# A minibinder interface on Cmr6

An exposed phenylalanine, with leucines and other nonpolar residues nearby, marks this site on Cmr6, a Type III-B CRISPR module RAMP protein from Thermoactinomyces. Every structure and every verdict on binding here comes from prediction, not measurement.

Target sequence: MIYMKTTSRFIPGMGRPHPVENGVNWHPTLGVPFLPGSSVKGVVRAWAESYNKVDEKTITRIFGPKELEKSAGSVIFFDALPTRHVRLAMDIMTPHHSNYYQGKTKNPHEWETPNPIPFLAVDEGQTFVFAIAPRRLQDQEDLVQVEHWLKEALETMGAGAKTAVGYGRFKKP

Starting 66-residue minibinder: VKTVEEEYTEFLVELARRLGYDVDVKTNVNPNRDVPPPPILEPIRPGDDDDEDDDNVVKIRVWPRR

Modelled complex:
């Protein structure tokens, strides 16, 4: 089992802005934010494809065929869960006041500033458990590879919503 | 030596208790998708079609005791 601590705010799920309910995935019985195993798989797969230029045959062996979501992949993914209650933070999405608006309105004013959109996120410094297993005893090498990719992906690419702006980054605790 | 499934199950039980739940680790009587694989000594599923959404994802469930 792999322990990772958030180094930035983290939105496990769709990331839809909402004052009370956002895109955070809430575990149905535990009532904590969580990253579904399919999302963990997607993060690692995206990392392997995009940053390591792993060949398609290897990707298909480890993660299974993408098309039908049927999978005979060599590595099994579990839901990622916090080790305890997490600290939540209210964050704000402010739509960018683009140069287009400035060009159309001559001089943007305070009343033309986009309204902030509050949303909930998991705060930094929260510890999550990630778990992966080999499908078969012979899949141990693929498991070791996926473990390395998972740690790298969480540290560099991030997980969940808004990763392009720095959300969902992790480090070793 | 514990399997990852066994370690994850123990983690789930401990997490649920920290959250204030009294839980059982049981198979849901309705869905047939909640049976965890046994400790791995050999391939459990030679096929790939018994996972409803993703064969590479294992769900382990805990249920509150009423």
């Amino acid at each position: 089992m792999i322990y990772m601590k958030t180094t930035s705010r983290f939105i496990p799920g769709m990331g839809r802005p909402h004052p009370v309910e956002n895109g955070v995935n809430w575990h149905p019985t535990l009532g904590v934010p969580f990253l579904p195993g399919s999302s963990v798989k997607g993060v690692v797969r995206a990392w392997a494809e995009s940053y390591n230029k792993v060949d398609e045959k290897t990707i298909t062996r480890i993660f299974g065929p993408k098309e039908l979501e049927k999978s005979a992949g060599s590595v099994i993914f579990f839901d990622a869960l916090p080790t305890r209650h997490v600290r939540l933070a209210m964050d704000i999405m402010t739509p960018h006041h683009s140069n287009y608006y400035q060009g159309k309105t001559k001089n943007p004013h305070e009343w033309e500033t986009p309204n902030p959109i509050p949303f909930l996120a998991v705060d930094e410094g929260q510890t999550f458990v990630f778990a992966i297993a080999p499908r078969r005893l012979q899949d141990q090498e693929d498991l070791v590879q996926v473990e390395h990719w998972l740690k790298e992906a969480l540290e560099t690419m991030g997980a969940g919503a808004k990763t392009a702006v720095g959300y969902g980054r992790f480090k070793k605790p | 030596v514990k399997t990852v499934e066994e370690e994850y199950t123990e983690f789930l039980v401990e997490l649920a208790r920290r959250l204030g739940y009294d839980v059982d680790v049981k198979t849901n009587v309705n869905p047939n998708r909640d049976v965890p694989p046994p400790p791995i000594l050999e391939p459990i599923r030679p096929g790939d079609d018994d996972d409803e959404d993703d064969d590479n994802v294992v769900k382990i469930r805990v249920w509150p005791r009423r």

Each mutant is made from, and compared with, the best design so far, called the reference.

## The first helix and target Leu81

F11K, in the binder's first helix, ranks lower than the starting design. Phe11 rests against target Met1, Leu81, Thr83 and Val129, whereas the lysine mutant cannot be placed reliably. A charge is probably costly on this largely nonpolar patch.

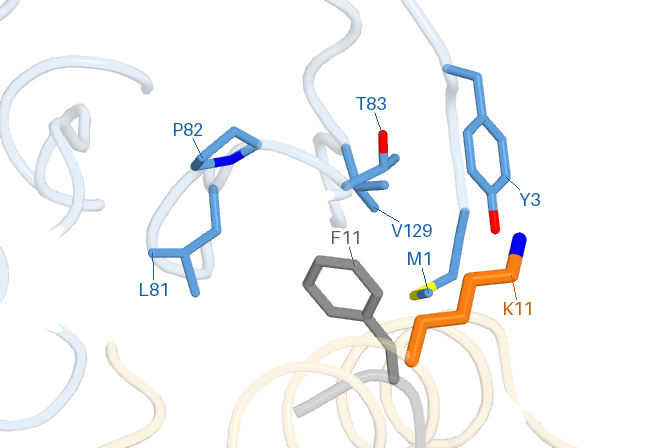
F11K laid onto the earlier pose, with the old side chain gray, the new one orange and target residues, including Met1, Leu81 and Val129, blue. These views use one predicted model apiece and draw its polar contacts as dashes; only those that persist from model to model count as bonds in the text.

Computed binding goes down with A16F. Ala16, on the same helix, only grazes target Leu30, and phenylalanine leaves the binding mode uncertain. There may be no room for a ring.

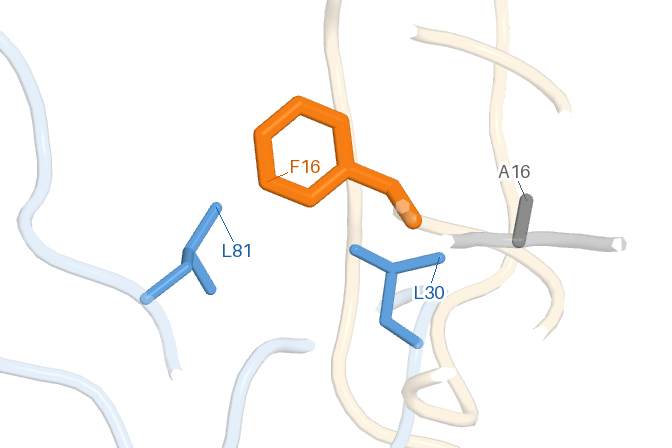
A16F laid onto the earlier pose, beside target Leu30 and Leu81.

## The second strand

P39V ranks far higher and becomes the reference. Pro39, in the binder's second strand, has no stable target contact, and valine only brushes target Phe78, but the whole binder shifts. Its Tyr21 gains a hydrogen bond to the target's Thr29 backbone, while its Leu41 and Pro43 reach Leu30 and Thr29, respectively. Binder Val4 leaves Phe78, and binder Asp54 and Asn56 leave target Lys41. Valine suits a strand better than proline, so the benefit plausibly comes through the backbone and the new pose.

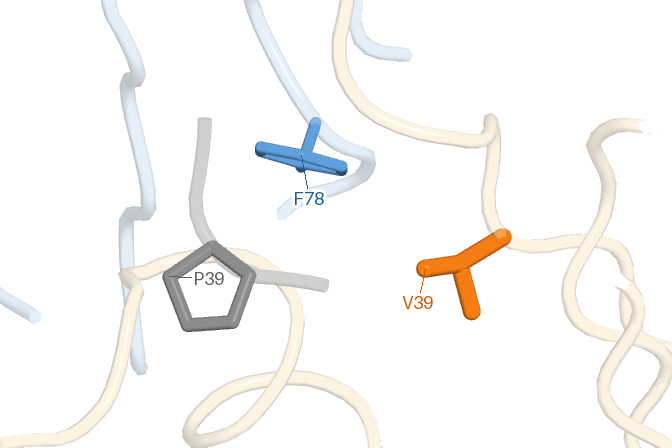
P39V near target Phe78, with the old binder laid onto the new pose.

P43V, farther along that strand, is disfavored by the calculation. Either residue contacts target Thr29, but binder Leu41 now loses target Leu30. This proline may help hold the strand in position.

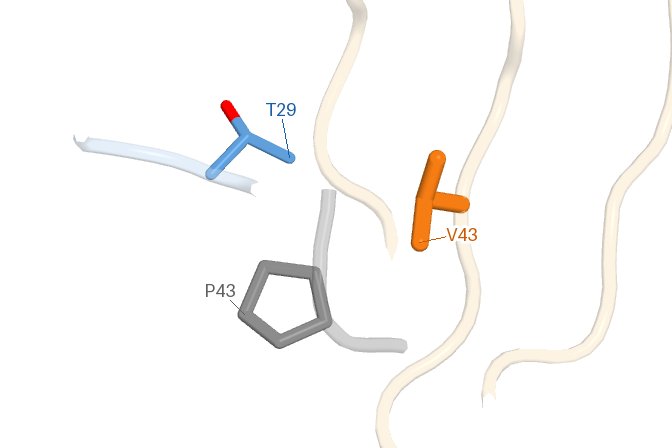
P43V near target Thr29, with the old binder laid onto the new pose.

## The surface from target Phe78 to Leu30

The modelled interaction gets weaker with Y8L. The helix's Tyr8 lies against target Met1, Phe78 and Ala131 and hydrogen-bonds to the Asp79 backbone. Leucine keeps only Phe78, which binder Glu5 stops touching. It apparently lacks the reach to cover this patch.

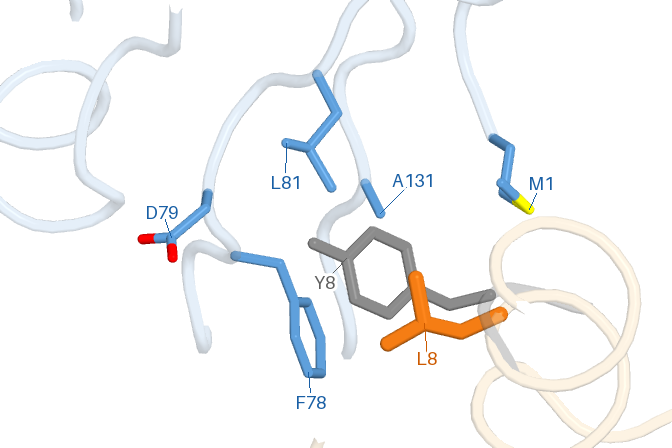
Y8L with target Met1, Phe78, Asp79 and Ala131.

Together, Y8R and L19F rank far lower. In the reference, Tyr8 covers the Phe78 patch and Leu19, farther down the helix, nestles among target Leu30, Val32 and His85. The mutant has no trustworthy placement, and the new charge, the added bulk or both could be responsible.

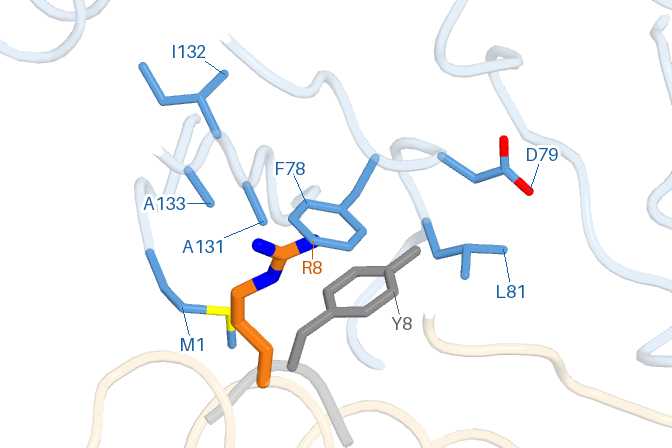
Y8R laid onto the earlier pose, near target Phe78, Asp79 and Ala131.

Combining L19E with D34T is expected to hurt. Glu19 keeps only Val32 of leucine's partners, and the binder's loop gives up Asp34's salt bridge to target Arg136. Binder Tyr21 also loses its hold on target Leu30, while binder Leu15 trades Thr83 for Leu30. Either mutation could account for the drop.

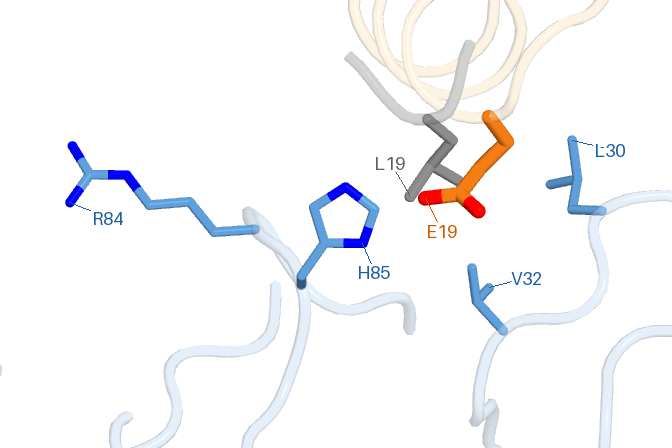
L19E with target Leu30, Val32, Arg84 and His85.

With V4A and L41V, computed binding goes up, and both are carried forward. Ala4 keeps the helix's contact with target Ala133. On the second strand, Val41 retains target Thr29 and Leu30 and adds His27, though binder Tyr8 loses Met1. Alanine generally suits helices and valine strands, but their contributions cannot be separated here.

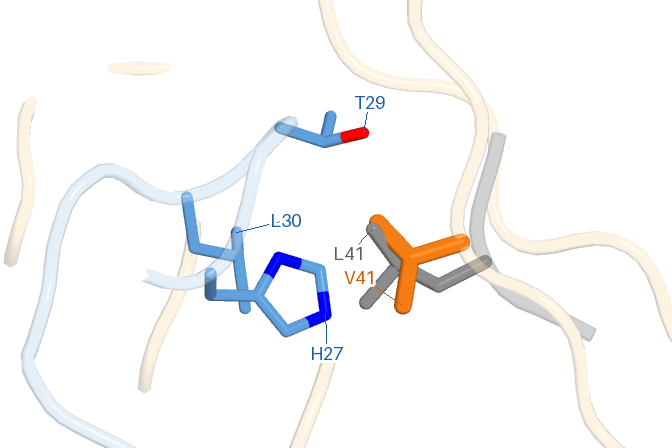
L41V with target His27, Thr29 and Leu30.

## Hydrogen bonds to the target backbone

Y8F ranks lower than this new reference. The ring still meets target Phe78 and Ala131 and picks up Leu81, but without a hydroxyl it cannot bond to the Asp79 backbone. That bond may be worth keeping in this background.

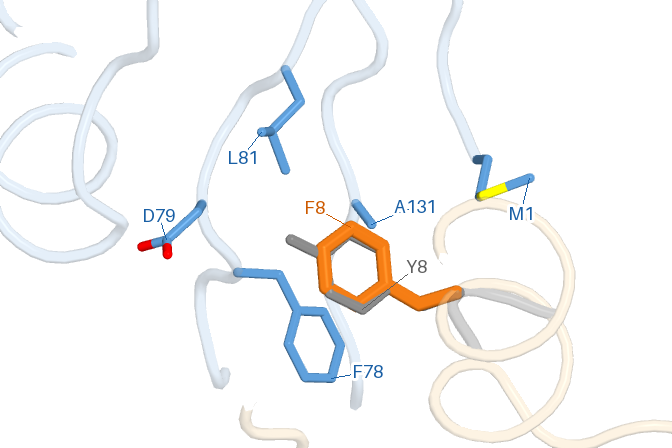
Y8F with target Phe78, Asp79, Leu81 and Ala131.

The calculation strongly disfavors Y21L. Tyr21, in the binder's first strand, leans on target Leu30 and hydrogen-bonds to the Thr29 backbone. With leucine, no dependable complex emerges, suggesting that the ring, its hydroxyl or both help anchor the binder.

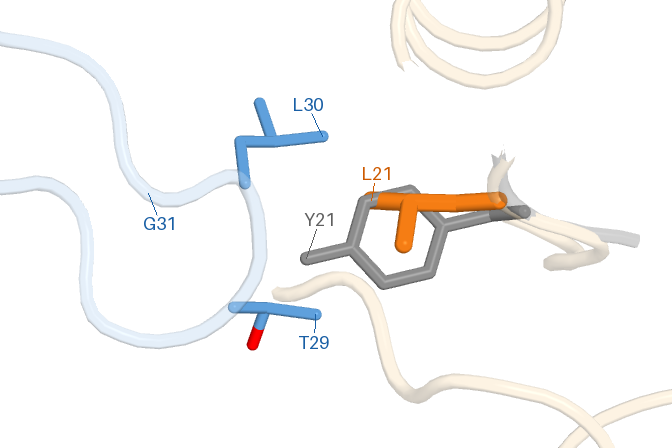
Y21L with target Thr29, Leu30 and Gly31.

## Around target Ala133 and Thr29

E5V makes the modelled interaction stronger and joins the reference. Glu5, early in the helix, lies against target Phe78, while valine only skims it, so added contact does not explain the gain. Removing a charge beside a nonpolar surface might.

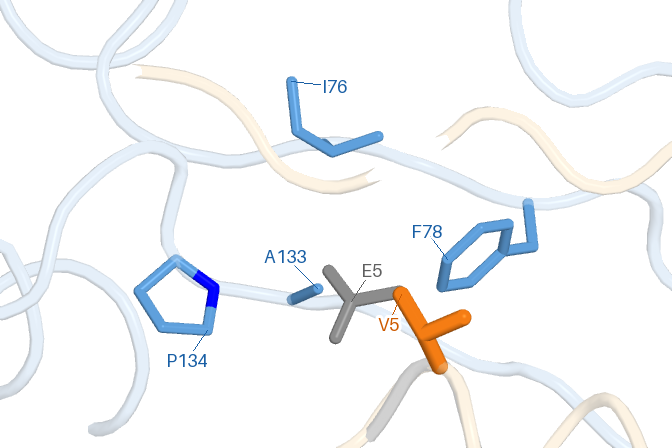
E5V with target Ile76, Phe78, Ala133 and Pro134.

Computed binding goes down sharply with A4M and L15M, both in the helix. Met4 extends beyond target Ala133 to Met1, Phe78 and Ala131, and Met15 exchanges target Thr83 for Val32, Leu81 and Pro82. Meanwhile, binder Tyr21 comes off Leu30. One or both longer side chains may disturb how the helix sits.

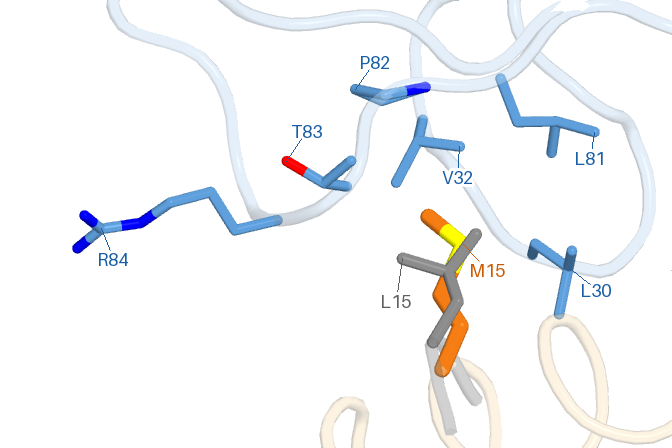
L15M with target Val32, Leu81, Pro82 and Thr83.

The mutant carrying R33P and V41I ranks lower. Binder loop residue Arg33 has no lasting target contact, and proline only just reaches target Leu137. Ile41 keeps target Thr29 and Leu30 but loses His27. The cost could lie in that loss or in a stiffer loop.

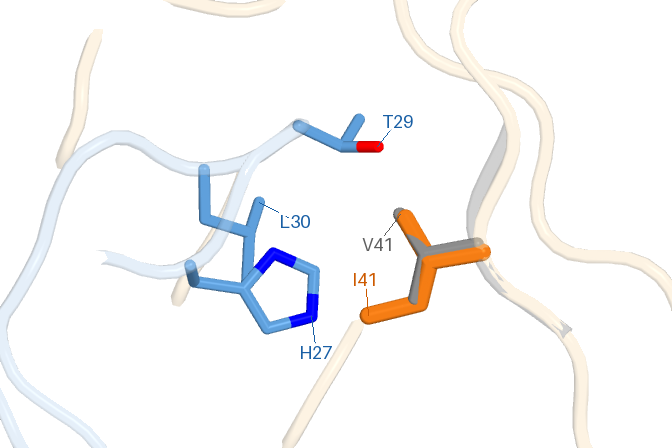
V41I with target His27, Thr29 and Leu30.

V5F is expected to hurt. Where valine skims target Phe78, the ring engages Ile76, Phe78 and Ala133, but binder Pro36 loses target Arg135. The extra bulk may displace that binder loop.

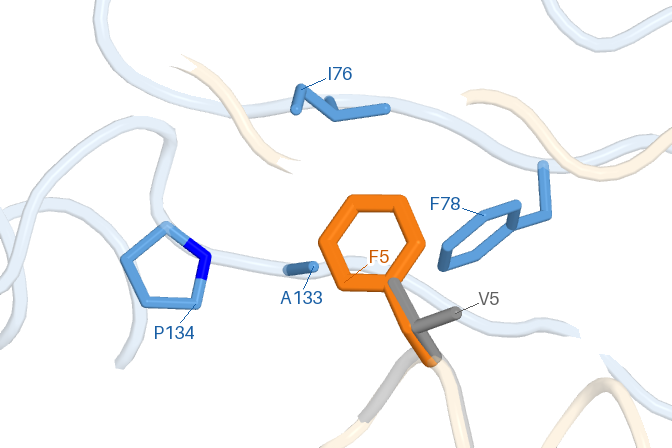
V5F with target Ile76, Phe78, Ala133 and Pro134.

## The target loop around Thr83

L19Y makes the modelled interaction much weaker. Tyrosine keeps target Val32 and His85 and adds hydrogen bonds to the Arg84 and His85 backbone, but it loses Leu30. Binder Arg18 also ends up near target Arg84. Poorer nonpolar fit and repulsion between the arginines probably outweigh the new bonds.

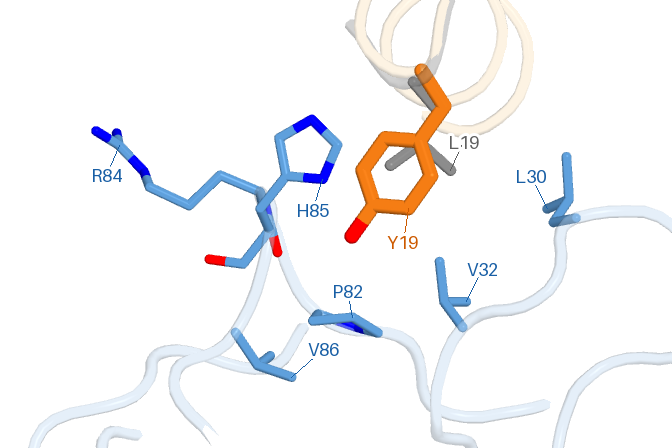
L19Y with target Leu30, Val32, Arg84 and His85.

F11R is disfavored by the calculation. Arginine retains target Met1 but gives up Leu81, Thr83 and Val129. New contacts from binder Leu12 to Leu81 and binder Leu15 to Arg84 do not compensate. As with lysine, a charged chain seems a poor substitute for the ring.

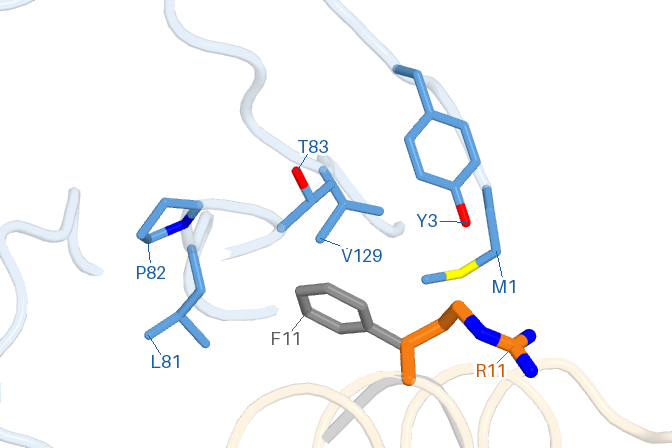
F11R with target Met1, Leu81, Thr83 and Val129.

## Beside target Thr29 and Asp79

E42T leaves computed binding about the same, and the reference stays. Both residues make only glancing contact with target Thr29, so this second-strand position appears to matter little.

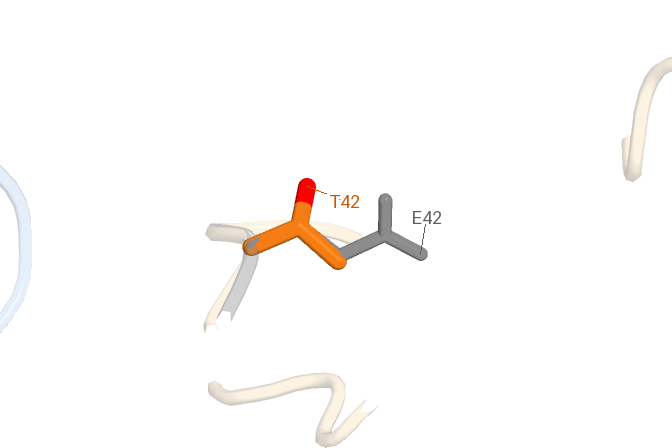
E42T, with no target residue close enough to be drawn.

Y21K ranks far lower. Lysine replaces the ring that lies on target Leu30 and the hydroxyl that bonds to the Thr29 backbone, and the binder's placement becomes uncertain. As with leucine, this points to a need for tyrosine's particular shape and chemistry.

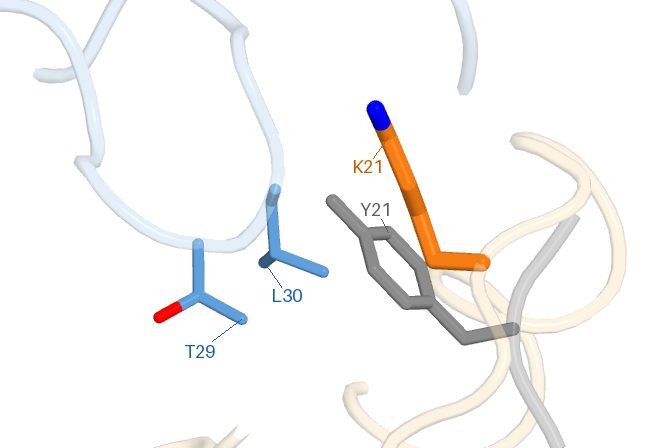
Y21K with target Thr29 and Leu30.

Y8F, now on a reference containing Val5, ranks about level and is not kept. Phenylalanine again loses the bond to target Asp79 and gains Leu81, and this time binder Arg18 approaches target Arg84. The contacts do not explain why the outcome differs from before, so the hydroxyl's value remains uncertain.

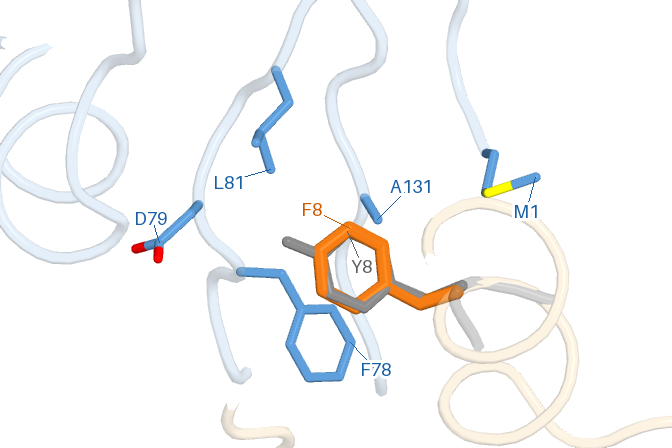
Y8F with target Met1, Phe78, Asp79, Leu81 and Ala131.

## The whole interface

The best design carries V4A, E5V, P39V and L41V. It ranks far higher than the start, and its interface is predicted with confidence.

Final sequence: VKTAVEEYTEFLVELARRLGYDVDVKTNVNPNRDVPPPVIVEPIRPGDDDDEDDDNVVKIRVWPRR

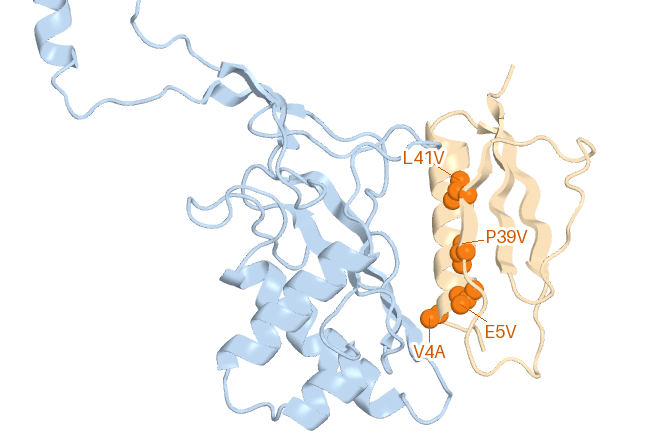
The final complex, with the target pale blue, the binder pale orange and side chains that differ from the start as orange spheres.

The predictions favor a binder helix with a closely fitted nonpolar face: an aromatic ring at position 8 against target Phe78 and Ala131, phenylalanine at 11 over Leu81 and Val129, and leucine at 19 among Leu30, Val32 and His85. Tyrosine is the safer ring at 8. Near the start of the helix, compact alanine at 4 and valine at 5 fare best.

At the target's Thr29 and Leu30, the calculation favors binder Tyr21, supported by a strand with valines at 39 and 41 and proline at 43. The best design also keeps the salt bridge from its Asp34 to target Arg136.

The predictions argue against charges on the nonpolar patches, against replacing Tyr21, and against large rings at binder positions 5, 16 and 19. A bigger side chain can touch more of this target and still rank lower, probably because it unsettles contacts elsewhere.